The target is a DUF5615 family PIN-like protein from Bacteroidota, and the sequence used here may represent a single domain of it.

Target sequence: MKFLANENFPLKSFRILQDKGYDIKHIGLELPSVTDEEVMAFAIEEGRAIITFDSDYGELVYKHGYKPPGVIYLRWK

The binder is an antibody Fv, with residues numbered sequentially along each chain.

Starting heavy (VH) and light (VL) sequences: VH: QVQLQQSGPELVKPGASVKMSCKASGYTFTDDNIGWVKQRTGQGLEWIGEIKPENGDTYYNEKFKDKATLTADKSSNTAYMQLSSLTSEDSAVYFCARLNKGLRFALDYWGQGTTVTVSS VL: DIELTQSPASLSASVGETVTITCRASGNIFSFLAWYQQKQGKSPQLLVYKASNLADGVPSRFSGSGSGTQYSLKINSLQPEDFGSYYCQHTIGSRARTFGGGTKLEIK

Predicted structure:
């Protein structure tokens, strides 16, 4: 499965996942000043599940009818 | 002022290879990607592919992945395209252009083009 | 790969008229669309990026619009210097960033 970390995803966590062999990109390294809608569009076009700590991405999918491969919301225990 | 200066015209024989250059100035070379576009005489524009000068990553149009090889040299601010196994179908003008990330990958500055003529 | 169908292939119009060129994508490109003008024997020049934003120095008589799979370039009050060819290009993702087939604009 391919992944896309959102702009606020910690770069250290991104590098750890990358080092473990996941096919992951970080949107902040791909596009400057990205919007949530652009993150969604990029994820859909590249076939990447969004990985984020930001719960707003679920609402964005509903509101705009975007269909990314998935949204993985990480939570702090 | 952003400028992309391309190498001069090439006259080559079928089956040979050619390597052309695109020297960038007026901006930080590693900030944006370099794209390559083909145009045959009287025809439209074809996307070939792009290179990220920062790390050398390349992305090709599937049609060109066995035809074109893209490289970049950060020390000279120069991108290169090599075309292999040339045929008459490769006779065209080849443009390099800056893929501006802030403009969502629009090609905002273009080189003057390199004309390749493949003759038997 | 997303294909772009540009229409019309050629267009004749008089100075002062308003013309519209269309670009249809085979799949959603989320407004990652650029428009270029190319005059005979010259390199293309950027007109519009992200479907509707004018590039620096482009006259306000040019405008881009659209979303999803349907996009347009409009030229109000056509001028003699607007003669040439026009191309759309989708720019989403890192896959092939294909061009439309082009529109040749001729002034009557």
């Amino acid at each position: 499965m391919k992944f896309l970390a959102n702009e606020n995803f910690p770069l250290k966590s991104f590098r750890i996942l990358q080092d473990k062999g996941y096919d992951i990109k970080h949107i902040g390294l791909e596009l400057p000043s990205v919007t949530d809608e652009e993150v969604m569009a990029f994820a859909i076009e590249e076939g990447r599940a969004i990985i984020t700590f930001d719960s707003d991405y679920g609402e964005l999918v509903y509101k705009h009818g975007y269909k990314p491969p998935g949204v993985i919301y990480l939570r702090w225990k | 002022q952003v400028q992309l200066q391309q190498s001069g015209p090439e006259l080559v024989k079928p089956g040979a290879s050619v390597k052309m250059s695109c020297k960038a100035s007026g901006y930080t070379f590693t900030d944006d990607n370099i794209g390559w576009v083909k145009q045959r005489t009287g025809q439209g524009l074809e996307w070939i592919g792009e290179i990220k000068p920062e790390n050398g990553d390349t992305y090709y149009n599937e049609k060109f992945k066995d035809k074109a090889t893209l490289t970049a040299d950060k020390s000279s601010n120069t991108a290169y395209m090599q075309l292999s196994s040339l045929t008459s179908e490769d006779s065209a003008v080849y443009f390099c252009a800056r893929l501006n990330k802030g403009l969502r990958f629009a090609l905002d500055y273009w080189g003057q083009g390199t004309t390749v003529t493949v003759s038997s | 790969d997303i294909e772009l169908t540009q229409s019309p292939a050629s267009l004749s119009a008089s100075v002062g008229e308003t013309v519209t060129i269309t670009c249809r994508a085979s799949g959603n490109i989320f407004s990652f669309l650029a428009w270029y003008q190319q005059k005979q024997g010259k390199s293309p020049q950027l007109l519009v990026y992200k479907a509707s934003n004018l590039a620096d120095g482009v006259p306000s008589r040019f405008s881009g619009s659209g979303s999803g799979t349907q996009y347009s370039l409009k030229i109000n009050s056509l001028q003699p210097e607007d003669f040439g060819s026009y191309y759309c290009q989708h720019t989403i993702g890192s896959r092939a960033r294909t061009f439309g087939g082009g529109t040749k604009l001729e002034i009557k």

The site on the target is largely acidic. Helices supply Glu30, Glu38, Glu45 and Glu46 alongside the nonpolar Ala41, Phe42 and Ile44, loops contribute Leu31 to Val34, Arg48 and Tyr66, and strands add Lys2 and Lys25. All structures and outcomes below are computed, and none rests on a binding measurement. Each mutant is compared with the parent sequence, meaning the best design up to that point.

Light F30K, in CDR-L1, is predicted to diminish binding. The phenylalanine lies against target Ala41 and Tyr66, whereas the lysine mutant cannot be placed reliably. A charged side chain probably suits this nonpolar patch poorly, despite the acidity nearby.

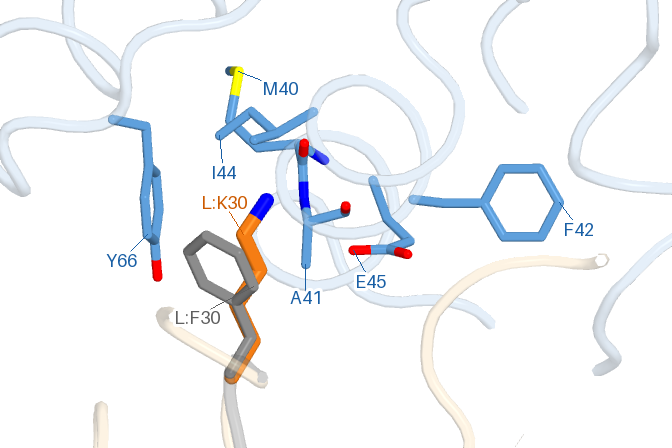
Light F30K overlaid on the parent pose near target Ala41 and Tyr66, with the old side chain gray, the new one orange and target residues blue. The close-ups each come from a single predicted structure, whose polar contacts are dashed; the discussion ignores those that don't recur across predictions.

Light G93N, in CDR-L3, is predicted to bind far more tightly. Glycine only grazes the target, but asparagine rests against target Glu45 and hydrogen bonds to its backbone. Light Arg95 gives up its salt bridge and backbone bond to that glutamate, while light Phe30, light Ile92 and heavy Phe105 gain packing. The small amide seems to seat the loop better, and this mutant becomes the parent sequence.

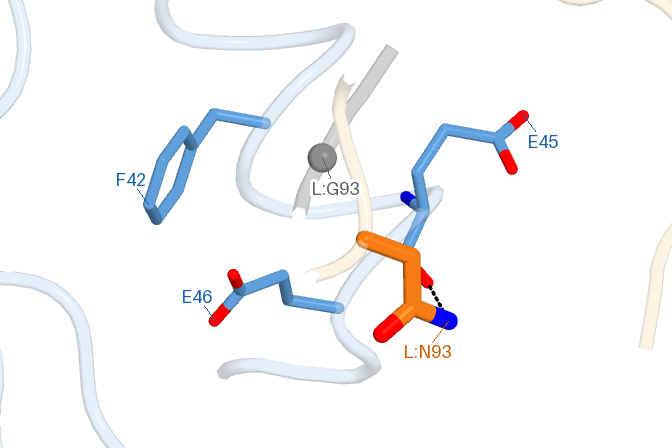
Light G93N with target Phe42, Glu45 and Glu46.

At the same position, light N93Y ranks far worse. No dependable binding mode emerges. The ring is probably too bulky for the space, and unable to reproduce the amide's short reach to the target Glu45 backbone.

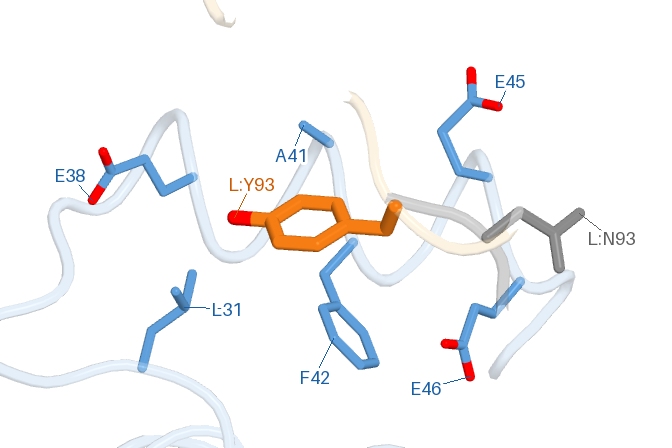
Light N93Y among target Phe42, Glu45 and Glu46.

Heavy F105Y, in CDR-H3, is predicted to boost binding. The ring still lies against target Leu31 and Phe42, and the residue now hydrogen bonds to both the side chain and backbone of target Glu30. The added hydroxyl apparently supplies polar bonding at little cost in packing. The swap is carried forward.

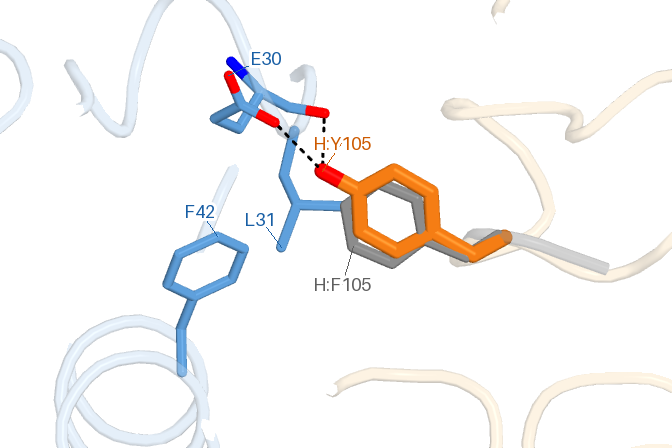
Heavy F105Y with target Glu30, Leu31 and Phe42.

With heavy R104H, also in CDR-H3, predicted affinity is far lower. Arginine packs against target Leu31, hydrogen bonds to the backbone of target Pro32 and Ser33, and forms a salt bridge with target Glu38. Histidine, shorter and mostly neutral, is unlikely to span these partners, and the modelled complex becomes unreliable.

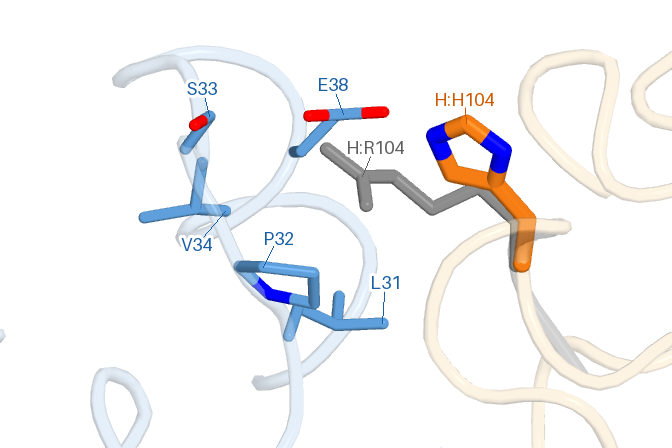
Heavy R104H overlaid on the parent pose beside target Leu31, Pro32, Ser33 and Glu38.

Heavy R104Y is likewise predicted to bind far worse. Its placement is again uncertain. Tyrosine is longer than histidine but offers neither a positive charge nor several hydrogen bond donors, which suggests that bulk cannot stand in for the guanidinium group.

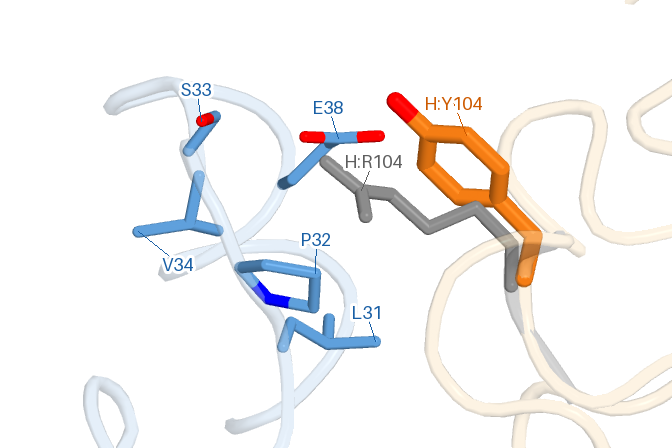
Heavy R104Y overlaid on the parent pose next to target Leu31, Pro32, Ser33 and Glu38.

Light S94P, in CDR-L3, ranks far worse. Serine hydrogen bonds to target Lys25 and, through its own backbone, to target Glu46. Proline has neither a hydroxyl nor a backbone NH, and it constrains the loop. Any of these could explain the absence of a credible pose.

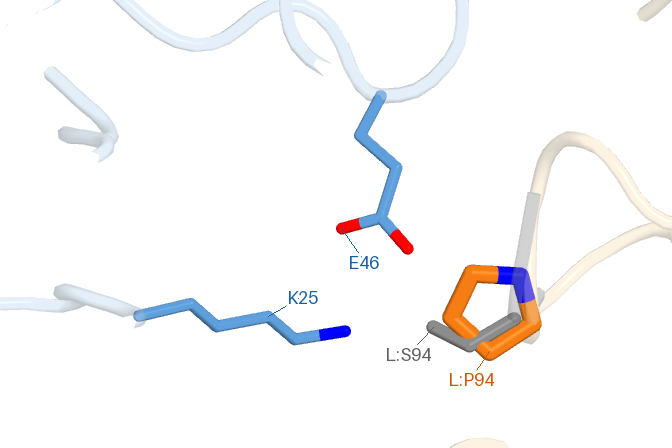
Light S94P overlaid on the parent pose with target Lys25 and Glu46.

The double mutant heavy Y59D + light R95Y is predicted to bind better. In heavy CDR-H2, aspartate turns a packing contact with target Lys25 into a salt bridge, although heavy Lys52 now also sits near that lysine. In light CDR-L3, tyrosine replaces an arginine lying close to the like-charged target Lys2, and hydrogen bonds to target Arg48. Both swaps plausibly suit these basic residues, but their contributions cannot be separated. Both enter the parent sequence.

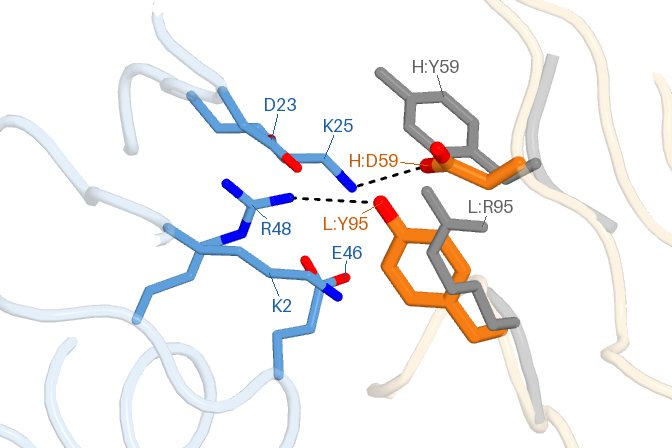
Heavy Y59D + light R95Y with target Lys2, Lys25 and Arg48.

Light N93T is predicted to bind far more weakly. Threonine still packs against target Glu45 and Glu46 but loses the hydrogen bond to the Glu45 backbone, and light Phe32 shifts from target Ala41 to Leu31. Taken with the glycine and tyrosine variants, this suggests that the amide's bond matters more than simply filling the space.

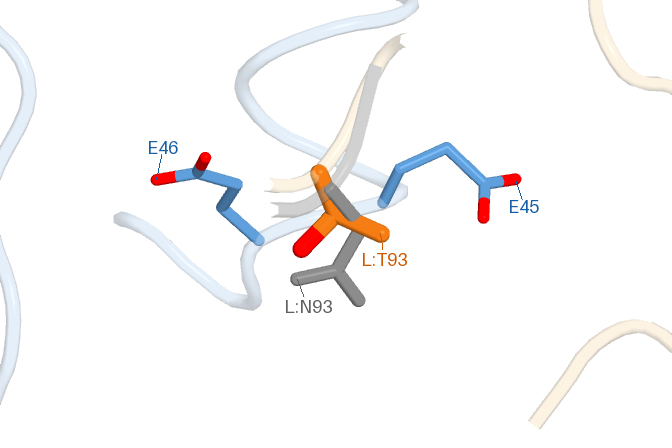
Light N93T against target Glu45 and Glu46.

For light F30T + light Y95T, predicted affinity is far lower. Light Thr30 leaves target Ala41, Ile44 and Tyr66 for Glu37 and Glu38, while light Thr95 loses the bond to target Arg48 and finds no lasting partner. Light CDR-L1 gains hydrogen bonds, but the salt bridge from heavy Asp59 to target Lys25 disappears. Removing both rings seems to shift the binder, though neither swap can be blamed alone.

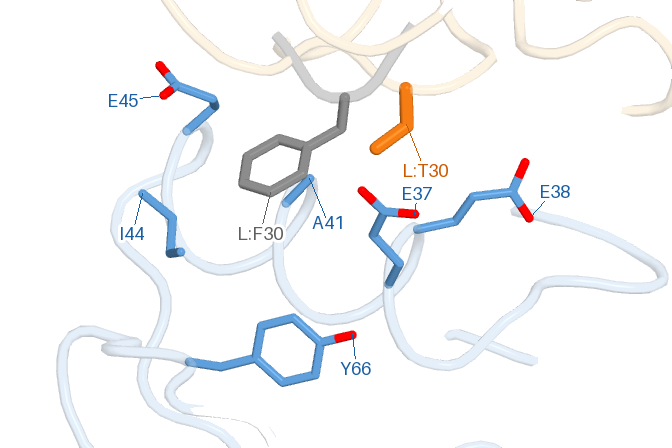
Light F30T with target Glu37, Glu38, Ala41, Ile44 and Tyr66.

Heavy K52E, in CDR-H2, ranks far worse. The lysine forms a salt bridge with target Glu30 while lying near target Lys25. Glutamate might complement Lys25, but it would repel Glu30, and no trustworthy pose results. The pairing with Glu30 appears to matter more.

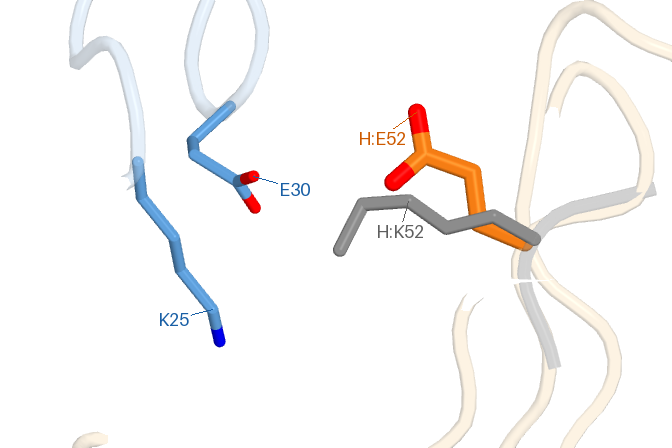
Heavy K52E overlaid on the parent pose with target Lys25 and Glu30.

Heavy D57N + light I92G is predicted to diminish binding. Heavy position 57, in CDR-H2, only brushes target Gln18 before and after. In CDR-L3, glycine forfeits the isoleucine's packing against target Phe42 and Glu45, although light His90 gains a hydrogen bond to Glu45. The lost packing is the likelier cause, but the swaps are not tested separately.

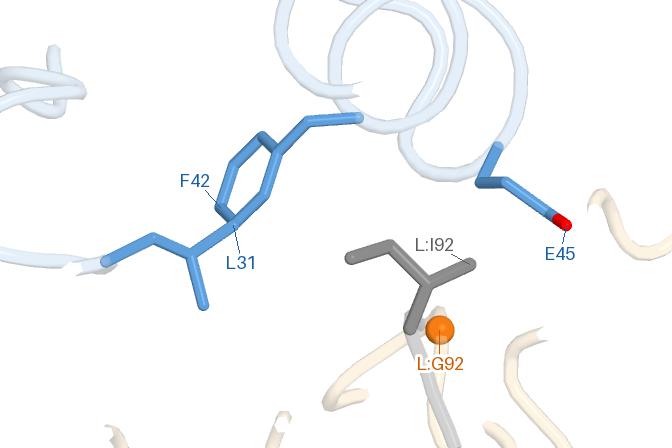
Light I92G with target Leu31, Phe42 and Glu45.

Heavy Y105H + light S94N is predicted to bind far worse. The complex cannot be modelled with confidence. Histidine may fall short of the tyrosine's bonds to target Glu30, and asparagine may not fit where serine links target Lys25 and Glu46. Either swap, or both, could be responsible.

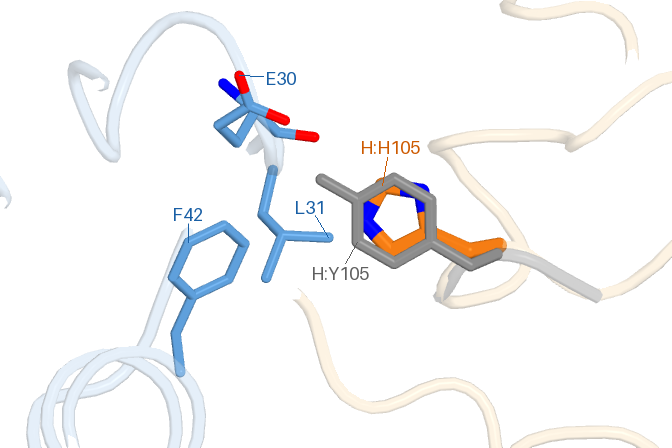
Heavy Y105H overlaid on the parent pose near target Glu30, Leu31 and Phe42.

Heavy G102A, in CDR-H3, leaves predicted affinity essentially unchanged. Both residues make only marginal contact with target Pro32, so there seems to be room for a methyl group but no reward for it. Light Phe30 loses contact with target Tyr66 at no evident cost. The parent sequence keeps its glycine.

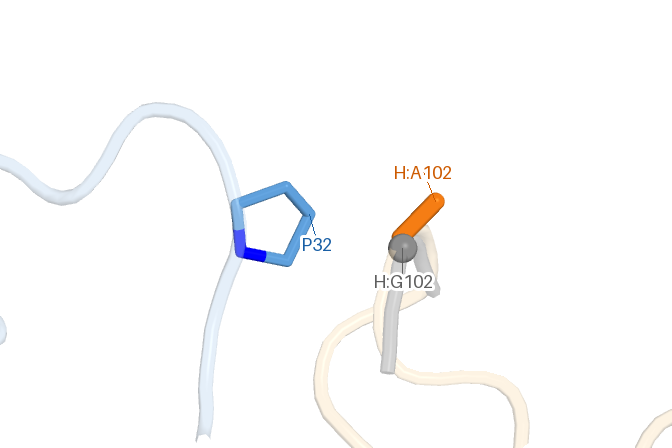
Heavy G102A beside target Pro32.

Heavy K52Q + heavy R104H ranks far worse. The pair removes the positive charges facing target Glu30 and Glu38, and the pose becomes uncertain. Since R104H alone already causes a large predicted loss, this mutant says little about glutamine at heavy position 52.

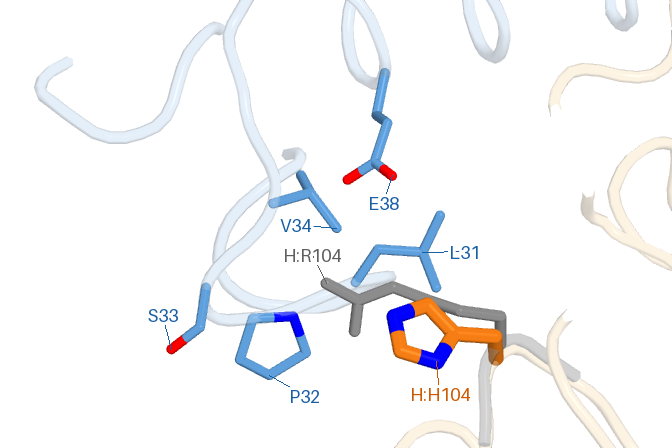
Heavy R104H with target Leu31, Pro32, Ser33 and Glu38.

Heavy Y105K is predicted to bind more weakly. Lysine forms a salt bridge with target Glu30 and still touches target Leu31, but the tyrosine's hydrogen bonds and its packing against target Phe42 are gone. The new charge pair apparently does not make up for a ring that both packs and bonds.

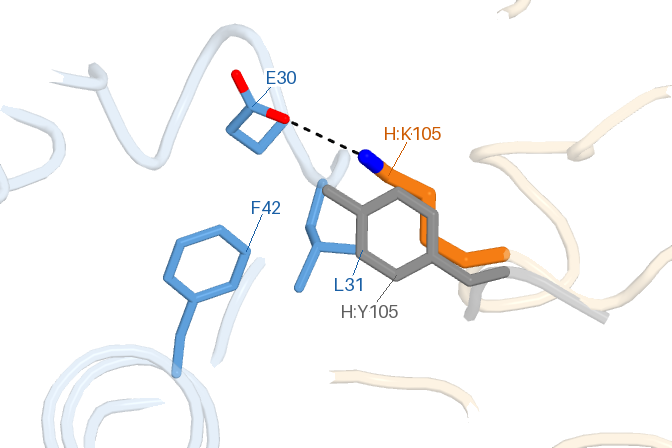
Heavy Y105K with target Glu30, Leu31 and Phe42.

Light F30L ranks worse. Leucine keeps target Ala41 and picks up Glu37, but no longer reaches Ile44 or Tyr66. Hydrophobicity alone seems insufficient here, and the broad aromatic ring probably covers the patch better than any replacement tried.

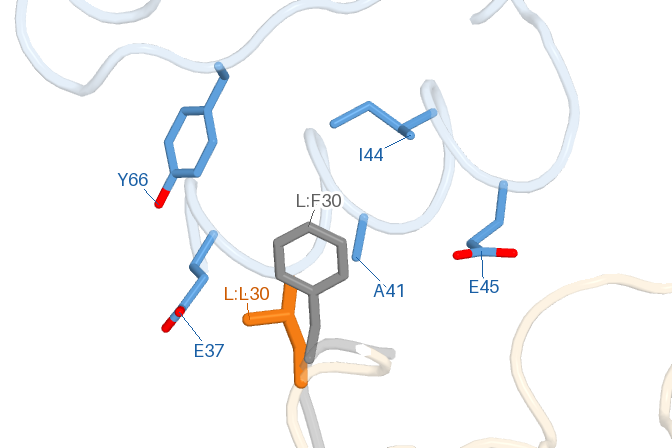
Light F30L among target Glu37, Ala41, Ile44 and Tyr66.

The best design overall carries heavy Y59D + heavy F105Y + light G93N + light R95Y. It ranks far better than the starting design, and its predicted interface is moderately confident.

Final sequences: VH: QVQLQQSGPELVKPGASVKMSCKASGYTFTDDNIGWVKQRTGQGLEWIGEIKPENGDTDYNEKFKDKATLTADKSSNTAYMQLSSLTSEDSAVYFCARLNKGLRYALDYWGQGTTVTVSS VL: DIELTQSPASLSASVGETVTITCRASGNIFSFLAWYQQKQGKSPQLLVYKASNLADGVPSRFSGSGSGTQYSLKINSLQPEDFGSYYCQHTINSYARTFGGGTKLEIK

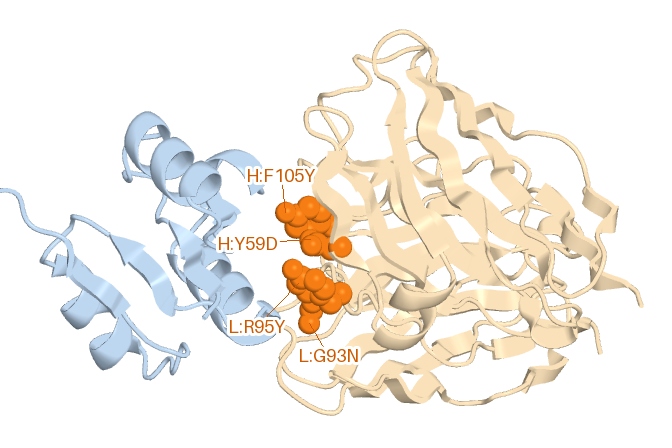
The whole final complex, with the target pale blue, the binder pale orange and side chains that differ from the start as orange spheres.

The predictions favor a binder that matches this target's charges locally and covers its nonpolar patches. On the heavy chain, this means a positive residue at position 52 for target Glu30, arginine at 104 for target Glu38 and the Pro32 and Ser33 backbone, and tyrosine at 105 to bond with target Glu30 while packing against Leu31 and Phe42. On the light chain, they favor phenylalanine at 30 over target Ala41 and Ile44, asparagine at 93 for the target Glu45 backbone, and serine at 94 between target Lys25 and Glu46. Evidence from paired swaps also supports light Ile92 against target Phe42, and heavy Asp59 with light Tyr95 facing target Lys25 and Arg48.

The same predictions argue against reversing the charge at heavy 52, putting a ring at heavy 104, replacing the amide at light 93 or placing proline at light 94. Although the site is acidic, they also disfavor trading a well-packed aromatic residue for lysine.